# Mutating a minibinder against a clostridial zinc ribbon protein

The target is a zinc ribbon domain-containing protein from Clostridia.

Target sequence: MSVLSDNYKKIISEMEEKITNPEELDFVKQKISELSMLFMETIDNLNNATEKKIKEIEERQKQIELKVSKVEDSVNDIESDIYTEEEGYDFEIVCPYCNYEFQAEINGKNEIVCPECNNMIELDWNEEEEDCCSGGCLGCHGCGSEEDEDNNNNEDDM

Starting binder: SPLSKTEKIVIEMLIKLFDSFQQSLEELLEEAKKEGNTLKVIAYSFLIEFIKSAKERLRKMLN

The two are predicted to dock like this:
Amino acid sequence: MSVLSDNYKKIISEMEEKITNPEELDFVKQKISELSMLFMETIDNLNNATEKKIKEIEERQKQIELKVSKVEDSVNDIESDIYTEEEGYDFEIVCPYCNYEFQAEINGKNEIVCPECNNMIELDWNEEEEDCCSGGCLGCHGCGSEEDEDNNNNEDDM
Amino acid sequence: SPLSKTEKIVIEMLIKLFDSFQQSLEELLEEAKKEGNTLKVIAYSFLIEFIKSAKERLRKMLN
Repeated sequence: MSVLSDNYKKIISEMEEKITNPEELDFVKQKISELSMLFMETIDNLNNATEKKIKEIEERQKQIELKVSKVEDSVNDIESDIYTEEEGYDFEIVCPYCNYEFQAEINGKNEIVCPECNNMIELDWNEEEEDCCSGGCLGCHGCGSEEDEDNNNNEDDM
Repeated sequence: SPLSKTEKIVIEMLIKLFDSFQQSLEELLEEAKKEGNTLKVIAYSFLIEFIKSAKERLRKMLN
């Protein structure tokens, strides 16, 4: 800013020394003043537009942060529910041999015996780290549904 | 067409004015880089290249 003002004054002084016709000098000084004001106005407009865009981006970032926080809370709630249900919880099992329904506690066991037909039932868990029965904890979480939820992972603008 | 003495003086003064504009923009560009303001960096860089192009055209008029 001050450098521009000092240089402007030097340019005006040099023109006053070199242009002797007063009408030509006044015309040129007027046009240089207009150009300098247009330059400063352009800088001002650019700064204002940039600041407005930055505020928009900051507001969108706040909304994204709120959404991430809600997702984190939902994940924590889901984890708490899973661990609570797993402790001291019986599973409903349907015998593949006789179709008898019963409850059994399955703490780390891969096999149980049906109380009606005495057949051994093998259990596979898909959340087991090694080899348990498929089905993801069984229910609707892991089987056959591929819901494509793309919009919360890619909030990028190019 | 040949330039008058006054026209040459005006063109020389315009080149000096544009030098001053470029210097001011270069200072703003460096400030924007320190702030990490990528939008201002792009905008000032574009204006600097525009000013450089305008100065080159003015220099060609003197020749």

Every structure and binding effect described here is computed, not measured.

## The central patch and the second helix

The first mutant changes the binder's lysine 16 to tyrosine and serine 24 to arginine, and predicted affinity falls sharply. Lys16 rests on the target's Ile11 and forms a salt bridge with Glu14, while Ser24 only grazes the target's Leu4. The mutant cannot be placed reliably on the target. Losing the salt bridge or bringing a charge near a leucine could each be responsible.

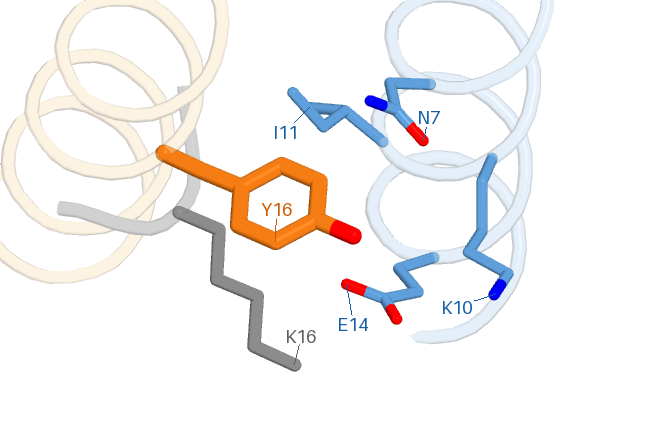
Lysine 16 to tyrosine near target Asn7, Lys10, Ile11 and Glu14, with the old side chain gray, the new one orange and target residues blue. Dashes in these pictures mark polar contacts in a single prediction; the description keeps to bonds found in a majority of the models.

Phenylalanine 21 to tryptophan, with lysine 40 to phenylalanine, is predicted to improve binding. On the first helix, Trp21 keeps the target's Leu4 and Phe39 and adds Leu35 and Ser36, although binder Leu17 loses Leu35. On the second helix, Lys40 lies against only the target's Thr50, whereas Phe40 also covers Asn47 and Ile54. Both rings plausibly bury more surface, but their contributions cannot be separated. This mutant becomes the parent sequence.

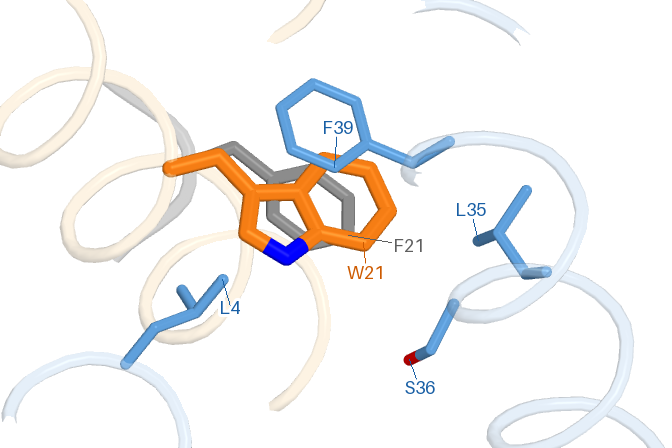
Phenylalanine 21 to tryptophan beside target Leu4, Leu35, Ser36 and Phe39.

Combining phenylalanine 40 to tyrosine with tyrosine 44 to leucine comes out behind in the prediction. Tyr40 trades the target's Ile54 for Leu46. Leu44, lacking a hydroxyl, gives up the hydrogen bond to the target's Asn47 and just brushes Leu46. These losses seem to outweigh new packing by binder Leu25 and Leu39.

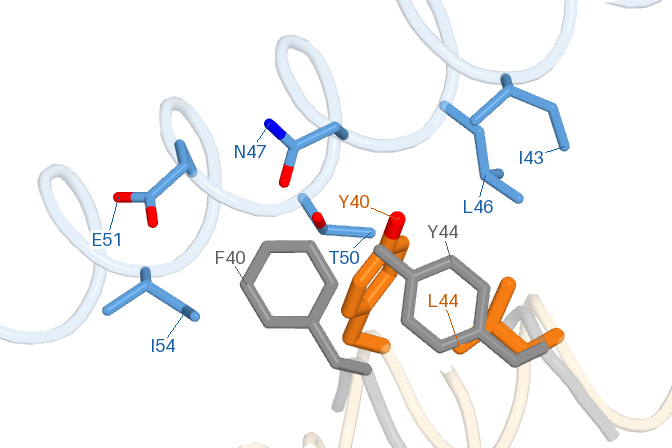
Phenylalanine 40 to tyrosine and tyrosine 44 to leucine, with target Ile43, Leu46, Asn47, Thr50, Glu51 and Ile54.

Predicted affinity falls with leucine 17 to isoleucine and isoleucine 51 to valine. Ile17 keeps the target's Ile11 and adds Ile32, but the shorter Val51 loses a faint contact with the target's Phe39, and Trp21 slips off the target's Leu4. These small shifts do not clearly explain the result.

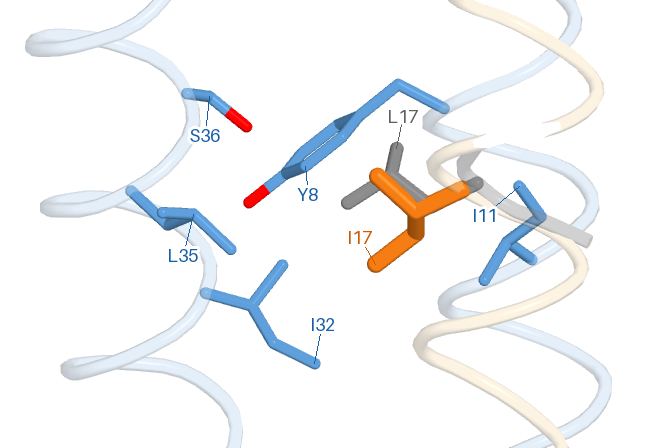
Leucine 17 to isoleucine among target Tyr8, Ile11, Ile32, Leu35 and Ser36.

Tryptophan 21 to valine, paired with phenylalanine 40 to asparagine, is predicted to be very harmful. No dependable complex emerges. The much smaller side chains probably cannot cover what the rings do, around the target's Phe39 and Thr50 respectively.

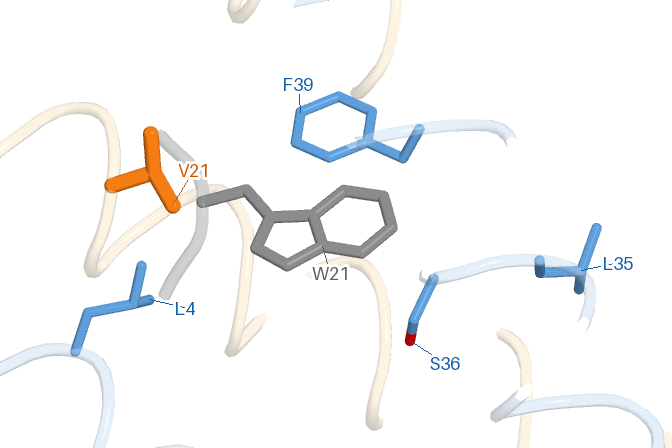
Tryptophan 21 to valine, with target Leu4, Leu35, Ser36 and Phe39.

With glutamine 23 to asparagine and phenylalanine 40 to threonine, the mutant comes out far behind in the prediction, and its placement is uncertain. Gln23 hardly reaches the target's Asn7, so the likelier cause is removing the ring that spans the target's Asn47, Thr50 and Ile54.

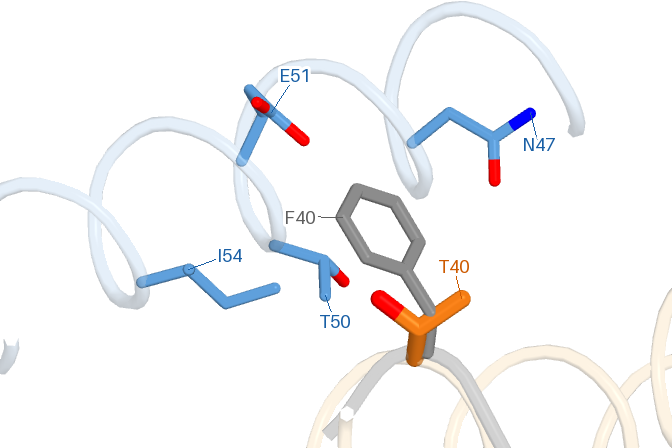
Phenylalanine 40 to threonine beside target Asn47, Thr50, Glu51 and Ile54.

Tryptophan 21 to phenylalanine, together with asparagine 37 to lysine, is predicted to be harmless but no real gain, so the parent sequence stays. Phe21 holds the target's Leu35, Ser36 and Phe39 but not Leu4, while binder Leu17 picks up the target's Ile32 and Leu35. Loop position 37 makes no lasting contact with either side chain. Either aromatic ring therefore seems workable at 21.

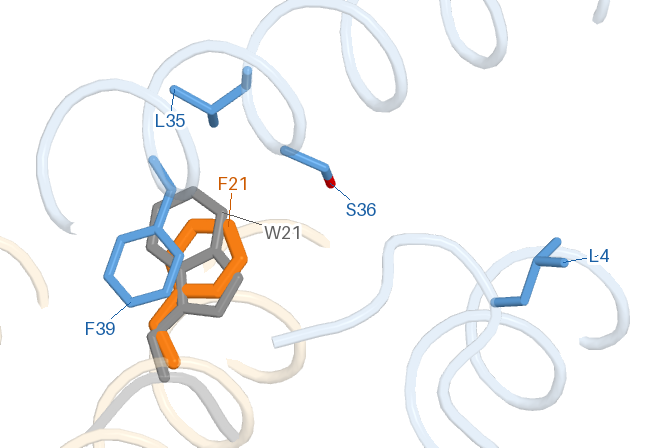
Tryptophan 21 to phenylalanine against target Leu4, Leu35, Ser36 and Phe39.

Changing leucine 17 to valine and tryptophan 21 to methionine is predicted to impair binding severely. The model finds no convincing arrangement. These positions sit a helical turn apart, and shrinking both may underfill the surface running from the target's Ile11 to Phe39.

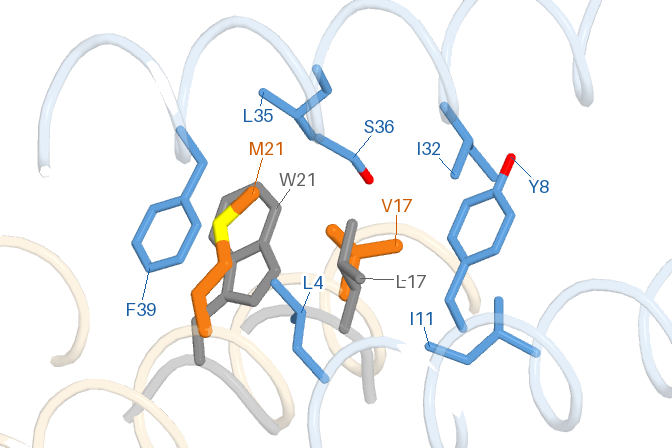
Tryptophan 21 to methionine and leucine 17 to valine, with target Leu4, Tyr8, Ile11, Ile32, Leu35, Ser36 and Phe39.

For serine 20 to asparagine plus phenylalanine 40 to leucine, predicted affinity falls steeply, again without a trustworthy complex. Ser20 hydrogen-bonds to the target's Asn7, and a longer side chain may not fit there. Leucine at 40 stays hydrophobic but lacks the ring's flat face. Either change could be the cause.

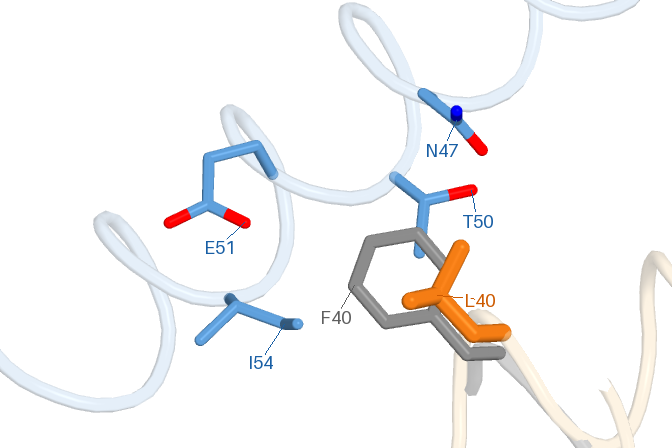
Phenylalanine 40 to leucine, laid onto the parent sequence's pose, with target Asn47, Thr50, Glu51 and Ile54.

Leucine 17 to phenylalanine with alanine 43 to glycine is predicted to be harmful. Phe17 extends beyond the target's Ile11 to Tyr8, Leu35 and Ser36, but Gly43 nearly loses the target's Leu46, on which alanine rests. Glycine also tends to destabilize helices, which could cancel any benefit from the ring.

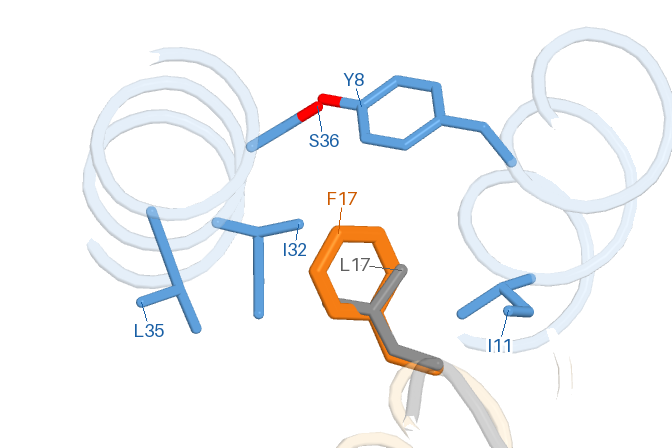
Leucine 17 to phenylalanine amid target Tyr8, Ile11, Ile32, Leu35 and Ser36.

## Around the target's Leu4, Phe39 and Thr50

The next mutant carries serine 24 to phenylalanine and alanine 43 to asparagine, and predicted affinity rises markedly. Where serine only skims the target's Leu4, Phe24 nestles against Met1, Leu4 and Phe39, and Trp21 gives up Leu4. Asn43 keeps the target's Leu46 and adds a hydrogen bond to Thr50. Filling a hydrophobic gap and pairing a hydroxyl may both contribute. This is the new parent sequence.

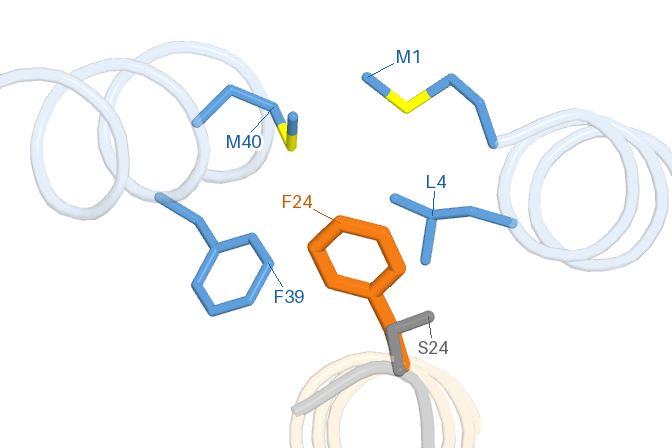
Serine 24 to phenylalanine beside target Met1, Leu4, Phe39 and Met40.

Lysine 16 to isoleucine and tryptophan 21 to methionine together come out well behind in the prediction. Ile16 still touches the target's Ile11 but cannot form the salt bridge with Glu14. Met21 retains the target's Phe39 and loses Leu35 and Ser36. New packing by binder Leu17 and Phe24 apparently does not compensate.

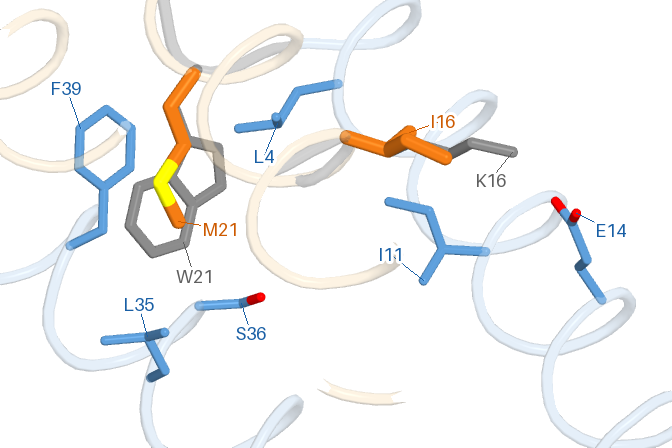
Tryptophan 21 to methionine and lysine 16 to isoleucine, with target Leu4, Ile11, Glu14, Leu35, Ser36 and Phe39.

## The interface from end to end

Isoleucine 9 to tyrosine, with leucine 47 to methionine, is predicted to impair binding. Tyr9 keeps the target's Lys18 and Ile19, adds Glu14 and Met15, and hydrogen-bonds to the Glu14 backbone. Met47 reaches the target's Ile43 as well as Leu46. Binder Thr6 loses its hydrogen bond to the target's Glu24, which may matter, but the contacts otherwise leave the decline unexplained.

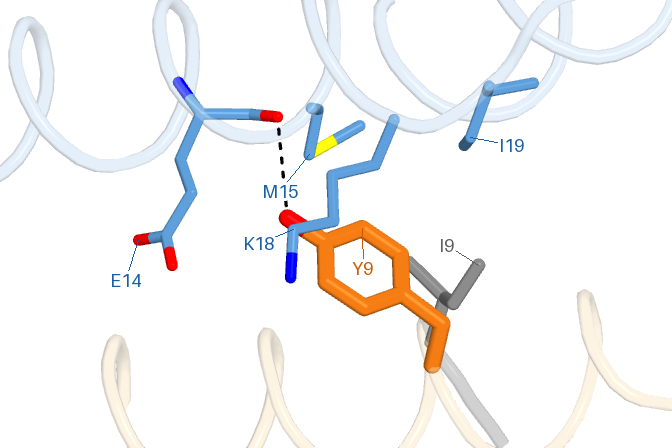
Isoleucine 9 to tyrosine near target Glu14, Met15, Lys18 and Ile19.

Predicted affinity drops a long way with leucine 17 to asparagine and tryptophan 21 to phenylalanine. Asn17 keeps the target's Ile11 but exchanges Ile32 for a hydrogen bond to Ser36. Phe21 shifts from the target's Leu35 toward Leu4 and Met40, and Phe24 leaves the target's Phe39. Since Phe21 is tolerated in the earlier parent sequence, suspicion falls on the polar amide in hydrophobic surroundings.

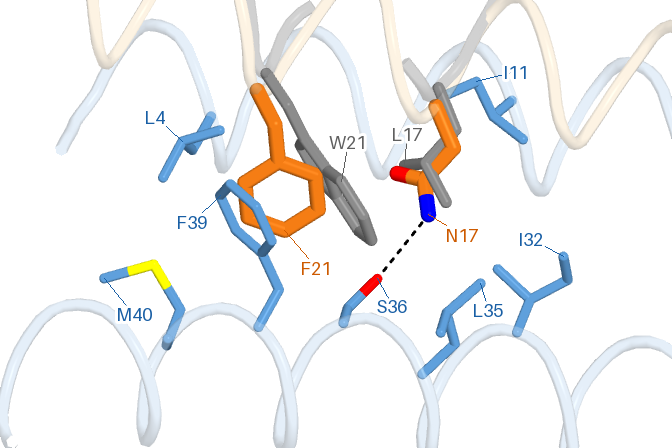
Tryptophan 21 to phenylalanine and leucine 17 to asparagine, with target Leu4, Ile11, Ile32, Leu35, Ser36, Phe39 and Met40.

A mutant with leucine 25 to alanine and phenylalanine 40 to aspartate comes out behind in the prediction. Ala25 no longer reaches the target's Phe39. Asp40 hydrogen-bonds to the target's Thr50 but abandons Asn47, Glu51 and Ile54, all covered by Phe40 in this parent sequence. Binder Leu47 also leaves the target's Leu46. The new bond seems a poor exchange for that packing.

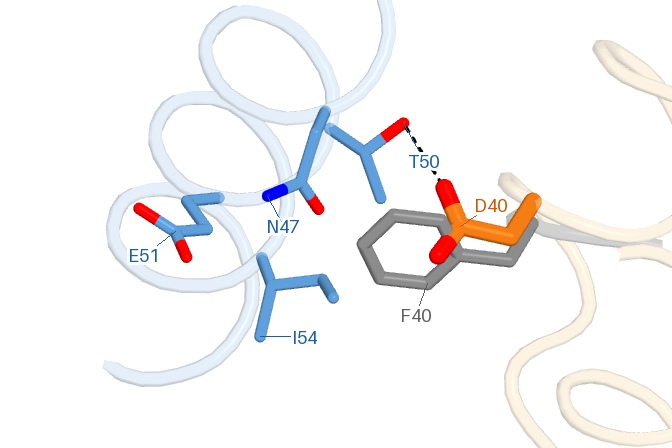
Phenylalanine 40 to aspartate, with target Asn47, Thr50, Glu51 and Ile54.

Leucine 17 to tryptophan alongside serine 20 to histidine is predicted to be strongly harmful. His20 keeps the hydrogen bond to the target's Asn7 and adds Ile11. Trp17 leaves the target's Ile32, spreads over Leu35, Ser36 and Phe39, and hydrogen-bonds to Ser36. Meanwhile Trp21 loses the target's Leu35, and Phe24 and Leu25 both lose its Phe39, suggesting that the extra bulk displaces well-placed neighbors.

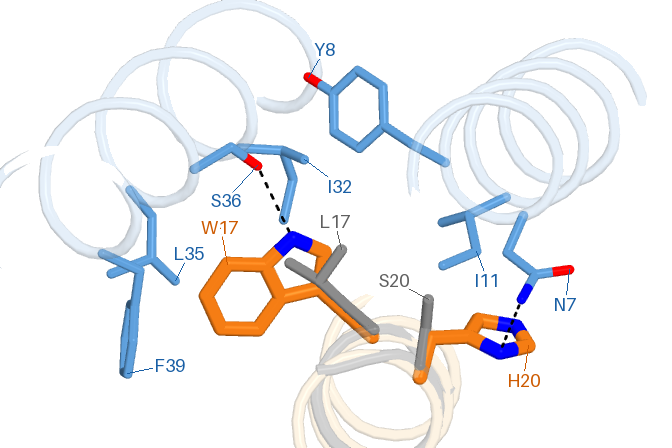
Leucine 17 to tryptophan and serine 20 to histidine, with target Asn7, Tyr8, Ile11, Ile32, Leu35, Ser36 and Phe39.

## What the target asks of a binder

The best design carries Trp21, Phe24, Phe40 and Asn43. It comes out far ahead of the starting binder in the prediction, with a confidently modelled interface.

Final binder: SPLSKTEKIVIEMLIKLFDSWQQFLEELLEEAKKEGNTLFVINYSFLIEFIKSAKERLRKMLN

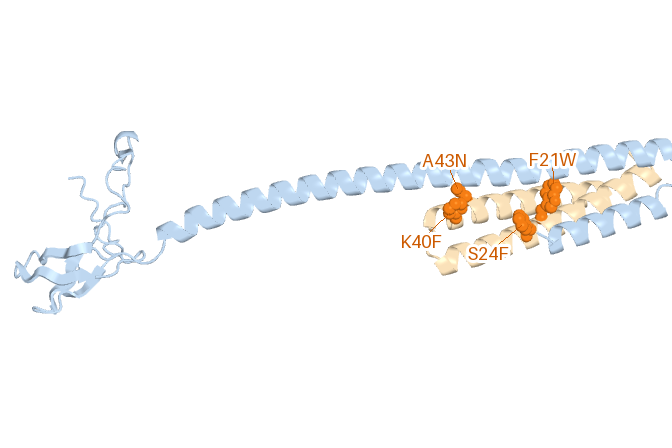
The final complex, with the target pale blue, the binder pale orange and side chains that differ from the start as orange spheres.

Because the mutations come in pairs, preferences at single positions are inferences. On the binder's first helix, the predictions favor a hydrophobic cluster around the target's Phe39: an aromatic ring at 21, phenylalanine at 24 reaching the target's Met1 and Leu4, and leucine at 25. Leucine suits position 17, against the target's Ile11 and Ile32. Binder Ile9, Val10, Met13 and Leu14 extend the packing, while Thr6, Lys16 and Ser20 supply polar partners for the target's Glu24, Glu14 and Asn7, respectively.

On the second helix, the predictions favor phenylalanine at 40 across the target's Asn47 to Ile54 stretch, with Asn43 and Tyr44 hydrogen-bonding to the target's Thr50 and Asn47, and Leu47 against its Leu46.

They disfavor mutants that drop the ring at 21 or 40, remove the salt bridge at 16, or put a polar or bulky residue at 17. Additional contacts are no guarantee of higher predicted affinity, especially when they come at the expense of existing ones.